# Shaping a nanobody against a restriction-modification control element

The target is a bacterial restriction-modification system control element.

Target sequence: MGTHSPLIGYLNTSIFTSVKKNKILVQIGENIRVARLKQNLSQEQLSFKAGLDRSYVGGVERGERNIAAVNLIKIAEALNIKPALLLNDVSSHKEK

Starting nanobody, numbered sequentially along the chain: EVQLVESGGGLVQAGGSLRLSCVASGIDLSENYMAWYRQPPGNERDWVATIGEENINYADSVKGRFTVSRDNAKNTLYLQMNSLEPEDTATYYCWDDDNDIWGQGTLVTVSS

Modelled complex:
């Protein structure tokens, strides 16, 4: 949220849920979710395996946090996959 | 309280089709990251498909045969299963990844 109003207390949750997300971060988050769900892992279980806070992992998966590169690698290692797979389709740049 | 209730399972011949439903109550599932899983008899639960904000993803074994959709007016997630094979026999579960809620499952049996 870049701005606020006198009614910020009443609008916080609805504004938060309607804020347009960065498409790159959403795609990274969905890549992580798909990889995690393929392994039958809850968000809590992935967080534990990666040594990361569940709130942080949740925010990353929802595309609400700009994941640090080190944390991306921790998640990939917890999932036993190459980190590059978590970056699939994350930009408008097309392979030629 | 949040509940997911699957229905539409049953016995079907190989090559046939079924449409599974997952009706949500206590939440609006229109923005939620939802998944279908299946558990074949005597085996571990397998991921089948997800539907998220931007993308729908399928397991390789079901691509081209299964389609996930949702109907926001009915608060319902669907799994259309075509060209069914005996290997598709399983209990199918709906999962809400944002609320950590499983449905009870619906049994699909595909006879040869």
């Amino acid at each position: 949220m870049g701005t606020h109003s006198p009614l910020i207390g009443y609008l916080n949750t609805s504004i938060f849920t309607s804020v347009k997300k960065n498409k790159i971060l959403v795609q990274i988050g969905e890549n992580i979710r798909v990889a995690r769900l393929k392994q039958n892992l809850s968000q809590e279980q992935l967080s534990f395996k990666a040594g990361l806070d569940r709130s942080y992992v949740g925010g990353v998966e929802r595309g609400e946090r700009n994941i640090a590169a080190v944390n991306l690698i921790k998640i990939a290692e917890a999932l036993n996959i190459k980190p590059a797979l978590l970056l699939n389709d994350v930009s408008s740049h097309k392979e030629k | 309280e949040v509940q997911l209730v699957e229905s539409g399972g049953g016995l079907v011949q190989a090559g046939g089709s079924l449409r599974l439903s997952c009706v949500a109550s206590g939440i609006d599932l229109s923005e939620n990251y939802m998944a279908w899983y299946r558990q074949p008899p005597g085996n571990e639960r397998d991921w089948v498909a997800t539907i998220g904000e931007e993308n729908i993803n399928y397991a390789d074994s079901v691509k081209g045969r299964f389609t996930v959709s949702r109907d926001n007016a009915k608060n319902t997630l669907y799994l259309q299963m075509n060209s069914l094979e005996p290997e598709d026999t399983a209990t199918y579960y709906c999962w809400d990844d944002d609320n950590d809620i499983w449905g009870q499952g619906t049994l699909v049996t595909v006879s040869s």

All the structures and binding outcomes that follow are computed predictions, and none comes from an experiment.

## The CDR loops and the target's arginines

Trial 1. What happens if the binder takes Y33H in CDR1, a smaller ring, together with D97I in CDR3, a hydrocarbon in place of an acid?

Result: The pair is predicted to impair binding severely. In the parent, meaning the best design so far, binder Y33 rests against target E30, R33 and L37. Binder D97 forms salt bridges with target R33 and R36 and also touches L37. The variant has no reliable placement on the target, so its contacts cannot be read and the blame cannot be divided. The starting design remains the parent.

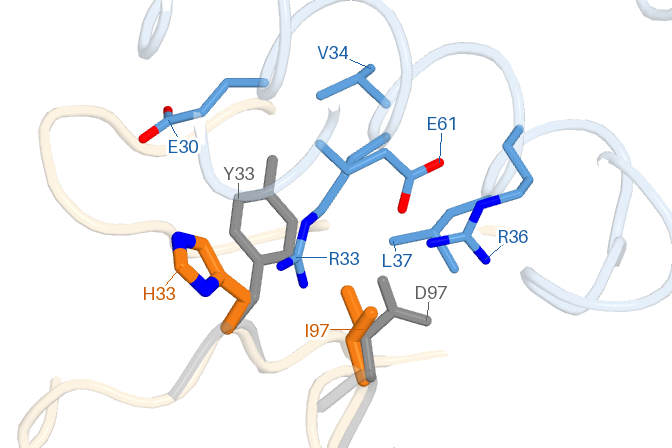
Binder Y33H and D97I are laid onto the parent's pose, with old side chains in gray, new ones in orange, and target residues including E30, R33, R36 and L37 in blue. These views use one predicted model apiece and draw its polar contacts as dashes; a bond that most other predictions lack is treated as absent in the text.

Trial 2. Suppose a tyrosine and a glutamate trade places, through Y33E in CDR1 and E53Y in CDR2. How does the binder fare?

Result: The exchange is expected to reduce affinity greatly. Binder E33 gains a salt bridge to target R33 but gives up the ring's packing against target E30 and L37. Binder E53 only grazed target E30, and Y53 finds no lasting partner. Binder D97 also slips off target L37, and binder D100 loses its salt bridge to target R54. The new charge pair apparently cannot make up for these losses.

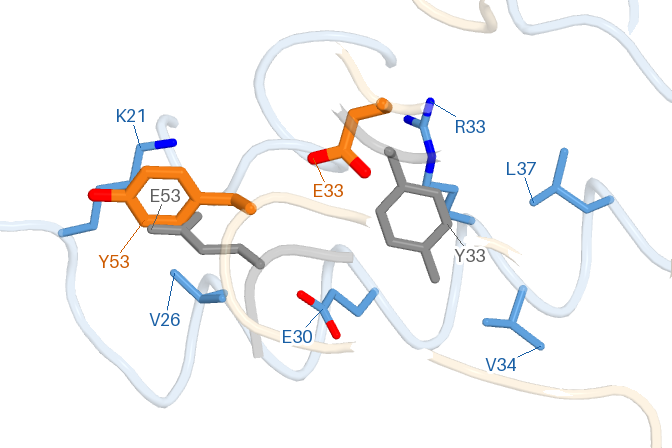
Binder Y33E and E53Y are shown with target K21, V26, E30, R33, V34 and L37.

Trial 3. What if D98G and D100G remove two acidic side chains from CDR3?

Result: This is computed to be unfavorable. Binder D98 paired with target R33 and binder D100 with target R54, whereas the glycines hold no steady contact. Binder Y33 also leaves target L37, and the backbone hydrogen bond between binder R45 and target N40 disappears. Lost charge pairing is a plausible cause, though glycine may also loosen the loop.

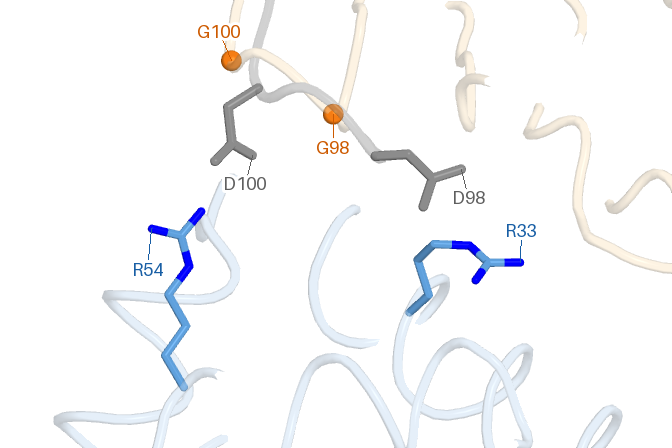
Binder D98G and D100G appear with target R33 and R54.

Trial 4. How does the design respond to G52F, which adds a ring to CDR2, along with D97T in CDR3?

Result: The combination is predicted to be very harmful. Binder G52 had no regular contact with the target, and the variant yields no dependable complex in which to inspect the phenylalanine. Threonine can form hydrogen bonds but lacks the charge that D97 offered target R33 and R36. Either that loss or the new bulk could be responsible.

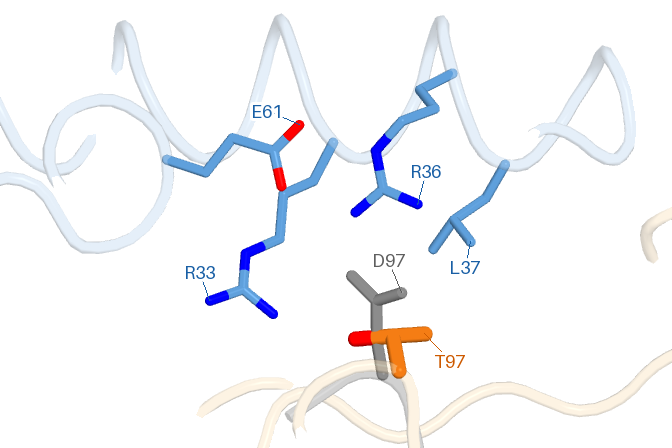
Binder D97T is overlaid on the parent's pose near target R33, R36, L37 and E61.

Trial 5. What does a small hydroxyl side chain in CDR1, Y33S, do when combined with D97I?

Result: A large reduction in affinity is expected. Serine is too short to cover the target surface that tyrosine did, and isoleucine cannot form salt bridges with arginines. These are inferences from chemistry, since the variant's position on the target is uncertain.

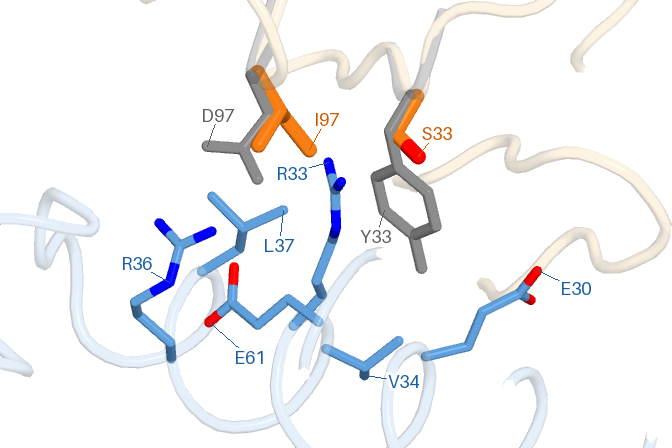
Binder Y33S and D97I are placed on the parent's pose among target E30, R33, R36 and L37.

Trial 6. And if position 33 takes a positive charge, Y33K, while CDR3 takes D97V?

Result: This pair is computed to be strongly unfavorable. Lysine could in principle pair with target E30, and valine removes the like charge that binder D97 holds near target E61. Yet no trustworthy bound arrangement emerges. Any such benefit seems small beside the loss of the ring and the arginine salt bridges.

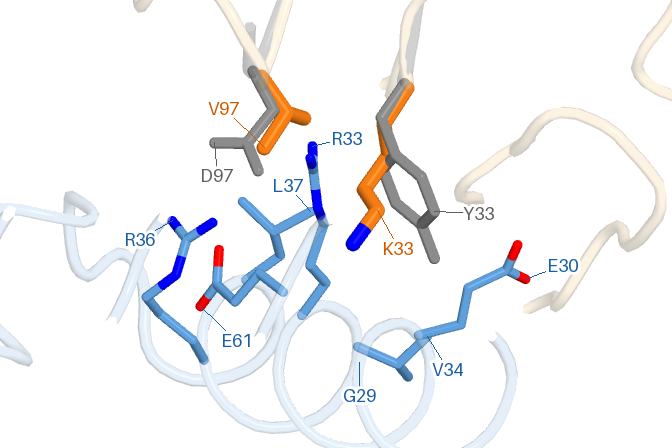
Binder Y33K and D97V are superimposed on the parent's pose beside target E30, R33, R36, L37 and E61.

Trial 7. What follows from Y33L in CDR1 together with N57Y in CDR2?

Result: The substitutions are predicted to impair binding. Binder L33 keeps only the packing against target R33, while binder D97 loses target L37 and binder D100 loses target R54. There are local gains. Where binder N57 touched only target V34, Y57 also lies against E30 and hydrogen-bonds to Q27 and E30, and binder E53 reaches target K21. The new ring may partly offset the loss at position 33, but this trial cannot separate the effects.

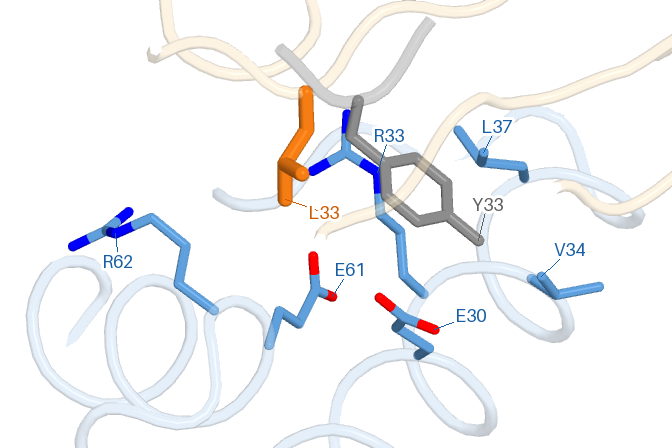
Binder Y33L is shown among target E30, R33, V34, L37, E61 and R62.

Trial 8. What does D97N do alone, keeping nearly the same shape while removing the charge?

Result: It is predicted to be very harmful. The nanobody no longer has a credible placement on the target, and here a single substitution is responsible. Asparagine offers similar bulk and can still form hydrogen bonds, so the likely requirement is the negative charge facing target R33 and R36.

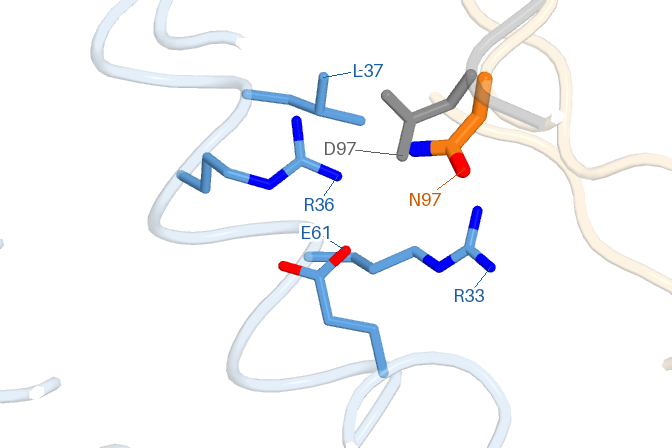
Binder D97N is laid onto the parent's pose with target R33, R36, L37 and E61.

Trial 9. How does a lone proline substitution in CDR1, Y33P, turn out?

Result: Y33P is expected to reduce affinity sharply. Proline still touches target R33 but no longer reaches E30 or L37. As with glutamate and leucine here, binder D97 parts from target L37 and binder D100 from target R54. The pattern suggests that tyrosine helps seat CDR3 as well as covering the target, although proline may add backbone strain of its own.

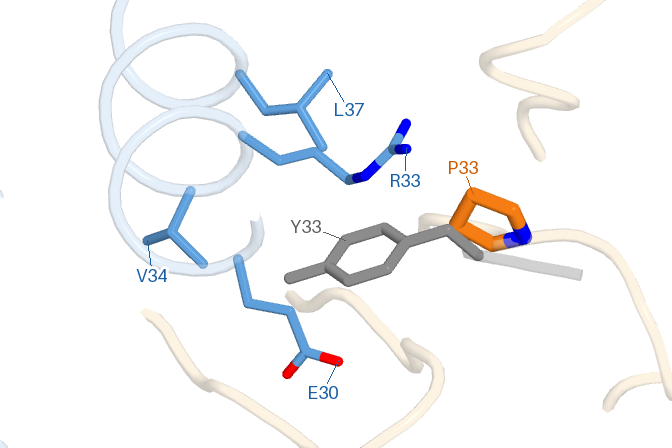
Binder Y33P appears beside target E30, R33, V34 and L37.

Trial 10. What about a large aromatic side chain in CDR3, with D97Y as the only substitution?

Result: Binding is predicted to be severely impaired, and no well-defined complex is found. Aromatic rings can stack against arginine, but nothing here suggests that this can replace the salt bridges to target R33 and R36. As with asparagine, the missing charge is the simplest explanation.

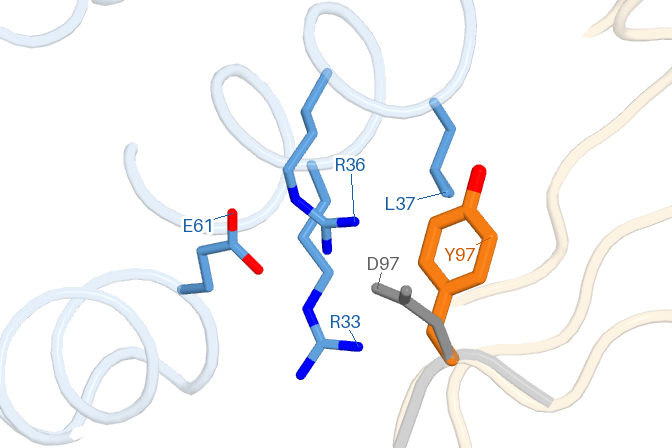
Binder D97Y is overlaid on the parent's pose next to target R33, R36, L37 and E61.

## CDR2 and the helix face around target E30 and V34

Trial 11. Still working from the starting design, what happens when N57F replaces an amide in CDR2 with a phenyl ring?

Result: N57F is predicted to improve binding. Binder F57 keeps the contact that asparagine made with target V34 and extends over target E30. A broad nonpolar ring plausibly suits the valine and the hydrocarbon part of the glutamate, which lie a helical turn apart. The gain comes even though binder Y33 leaves target L37 and binder R45 loses its backbone hydrogen bond with target N40. This variant becomes the parent.

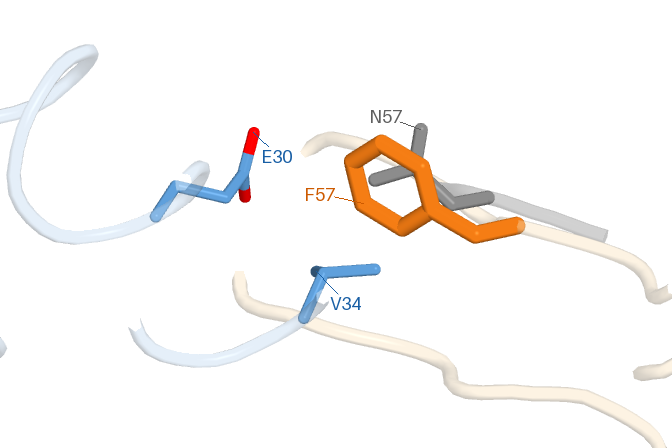
Binder N57F is shown with target E30 and V34.

Trial 12. How does the new parent take two reductions in size, Y33G in CDR1 and N55S in CDR2?

Result: Together they are computed to be highly unfavorable. In this parent, binder Y33 hydrogen-bonds to target E30 and lies against E30 and R33, whereas glycine only brushes R33. Binder S55 keeps the hold that N55 had on target E30, adding a backbone hydrogen bond there and a hydrogen bond to target Q27.

The nanobody also shifts. Binder E53 gains target K21 and E30, and binder W47 gains target V34, but binder Y37 loses its hydrogen bond to the backbone of target L37 and its contact with N40. Binder D97 leaves target L37 too. New polar contacts appear to be poor compensation for the way the parent sits.

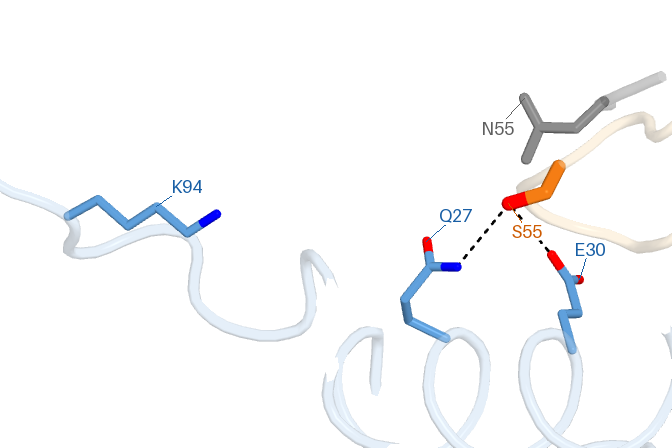
Binder N55S appears with target Q27, E30 and K94.

Trial 13. What comes of introducing two tyrosines, N55Y in CDR2 and D97Y in CDR3?

Result: Affinity is expected to be greatly reduced. The substitutions replace an amide bonded to target E30 and the acid paired with target R33 and R36, and the bound position becomes unclear. D97Y alone had a similar effect on the starting design, so little can be concluded about N55Y.

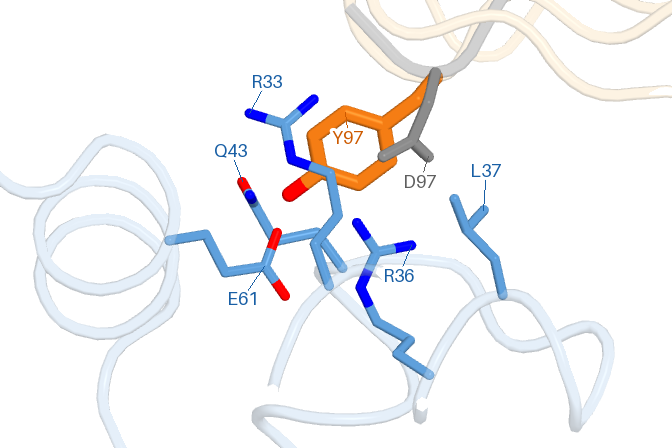
Binder D97Y is set onto the parent's pose among target R33, R36, L37, Q43 and E61.

Trial 14. Suppose CDR2 gains a ring through T50F while CDR3 gives one up through W95A. What then?

Result: This is predicted to be harmful. Binder T50 touched target L37, and F50 reaches both L37 and R33. Binder W95 had only a glancing contact with target L37, and alanine has none that persists. The nanobody moves, so that binder Y33 trades target E30 for K21 and R62, binder E53 pairs with target K21, and binder Y37 loses its hydrogen bond to the target backbone. The new ring may push the binder aside, or the tryptophan may have been a structural support.

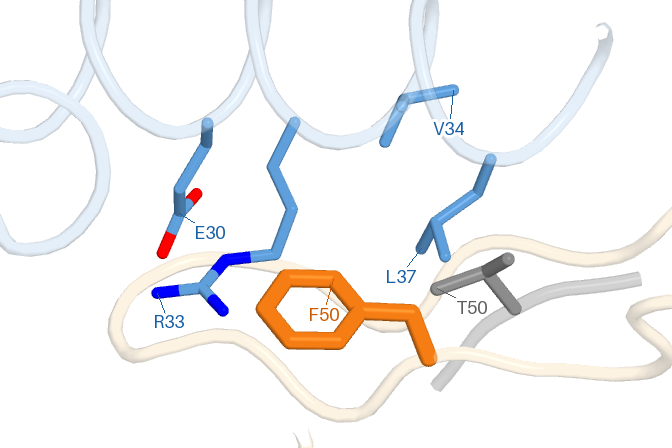
Binder T50F is shown against target E30, R33, V34 and L37.

## The flanks near target V26 and Q43

Trial 15. What is the effect of two serines in CDR3, D97S and D100S?

Result: They are predicted to impair binding badly. Neither serine can supply the charge that binder D97 presented to target R33 and R36, or binder D100 to target R54, and no reliable complex is obtained. That matches the other replacements of D97, leaving the effect of D100S unknown.

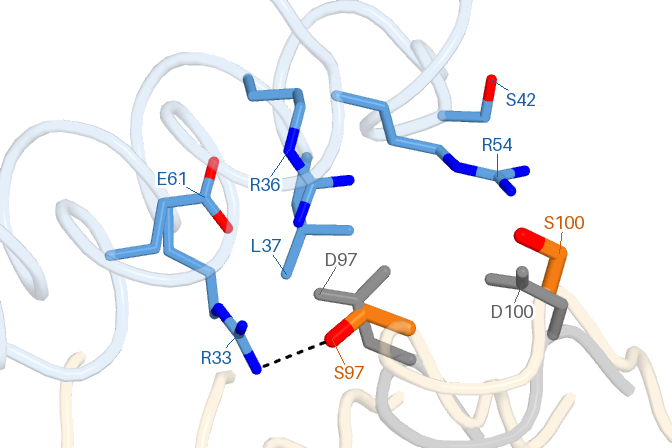
Binder D97S and D100S appear with target R33, R36, L37, S42, R54 and E61.

Trial 16. What if two acids give way to uncharged side chains, E54L in CDR2 and D100Y in CDR3?

Result: The pair is expected to enhance affinity. Binder E54 had no stable partner, but L54 nestles against target K23 and V26 and makes a backbone hydrogen bond with E30. Leucine probably suits the nonpolar surface of the valine and the lysine's long stem. Binder Y100 gives up the salt bridge to target R54, instead resting on S42 and hydrogen-bonding to the backbone of Q43.

Elsewhere, binder R45 regains its backbone hydrogen bond with target N40, and binder W47 and T50 close onto target V34. Packing is lost between binder Y37 and target N40 and between binder N55 and target E30. Neither substitution can be credited alone, and both join N57F in the new parent.

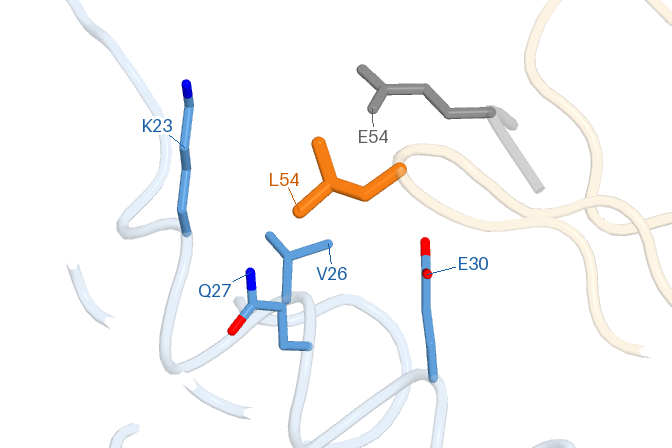
Binder E54L is shown beside target K23, V26, Q27 and E30.

Trial 17. How do the neighboring CDR2 substitutions E53R and L54S affect this parent?

Result: They are computed to be unfavorable. In the parent, binder E53 forms a salt bridge with target K21, touches V26 and has a backbone hydrogen bond with E30. Neither R53 nor S54 keeps a steady contact, and the recent gains of binder R45, W47 and T50 are undone. Arginine may be repelled by the target's lysines, and serine is probably too small and polar to stand in for leucine. The parent is kept.

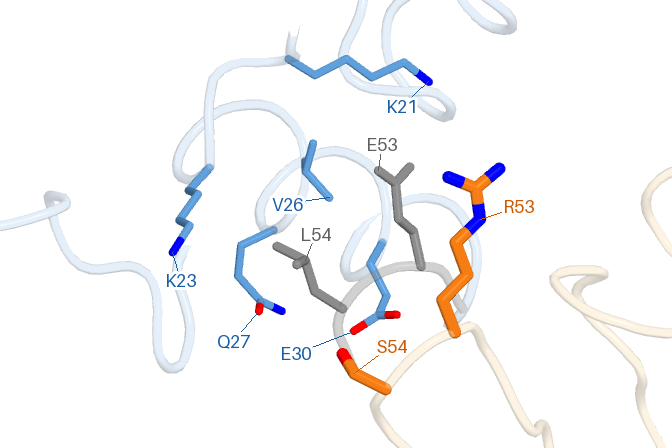
Binder E53R and L54S appear with target K21, K23, V26, Q27 and E30.

Trial 18. What do two close chemical relatives, D97N and Y100F, do in CDR3?

Result: The combination is predicted to be very harmful, and the variant cannot be placed on the target with any assurance. Phenylalanine lacks the hydroxyl with which binder Y100 presumably bonds to the backbone of target Q43. However, D97N alone was severely unfavorable in the earlier prediction and could account for the whole outcome. Neither substitution is carried forward.

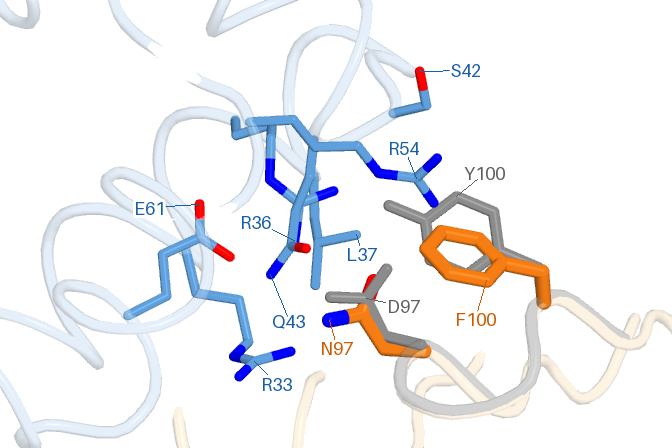
Binder D97N and Y100F are laid onto the parent's pose near target R33, R36, S42 and Q43.

## The interface as a whole

The best design comes from trial 16 and carries E54L, N57F and D100Y. Together these are predicted to improve binding greatly over the starting nanobody, and the interface is modelled with confidence.

Final sequence: EVQLVESGGGLVQAGGSLRLSCVASGIDLSENYMAWYRQPPGNERDWVATIGELNIFYADSVKGRFTVSRDNAKNTLYLQMNSLEPEDTATYYCWDDDNYIWGQGTLVTVSS

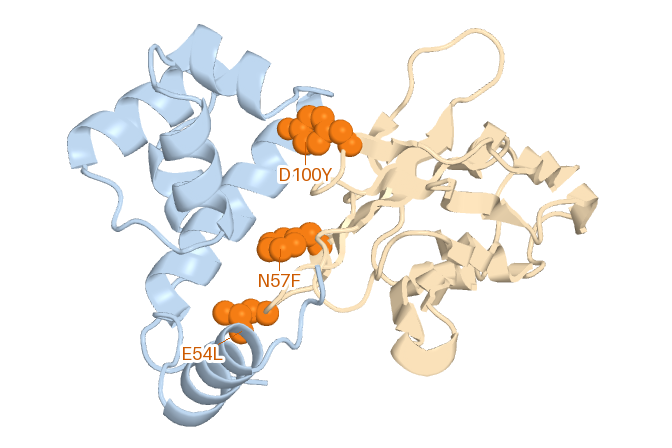
The whole final complex is shown with the target in pale blue, the binder in pale orange, and the side chains that differ from the start as orange spheres.

What does this target want from a binder? Above all, the predictions favor aspartate at binder position 97, facing target R33 and R36, despite the nearby acid at target E61. They also favor tyrosine at binder position 33, lying across target E30 and R33. Binder D98 adds a salt bridge to target R33, though its contribution is never isolated.

Along the target helix, the predictions favor phenylalanine at binder position 57, over target E30 and V34. The best design also has an acid at binder position 53 for target K21, leucine at 54 for target K23 and V26, a hydrogen-bonding asparagine at 55 for target E30, and tyrosine at 100 for target S42 and Q43. The evidence for those four comes only from paired substitutions. The binder's framework residues Y37, R45 and W47, with T50 in CDR2, cover the target stretch from V34 to N40.

The predictions argue most strongly against neutralizing binder D97, even with asparagine, and against replacing binder Y33. They also disfavor glycines at 98 and 100 together, arginine at 53 with serine at 54, and phenylalanine at 50 with alanine at 95. The favored route keeps the central acid and tyrosine and extends hydrophobic and aromatic packing around them.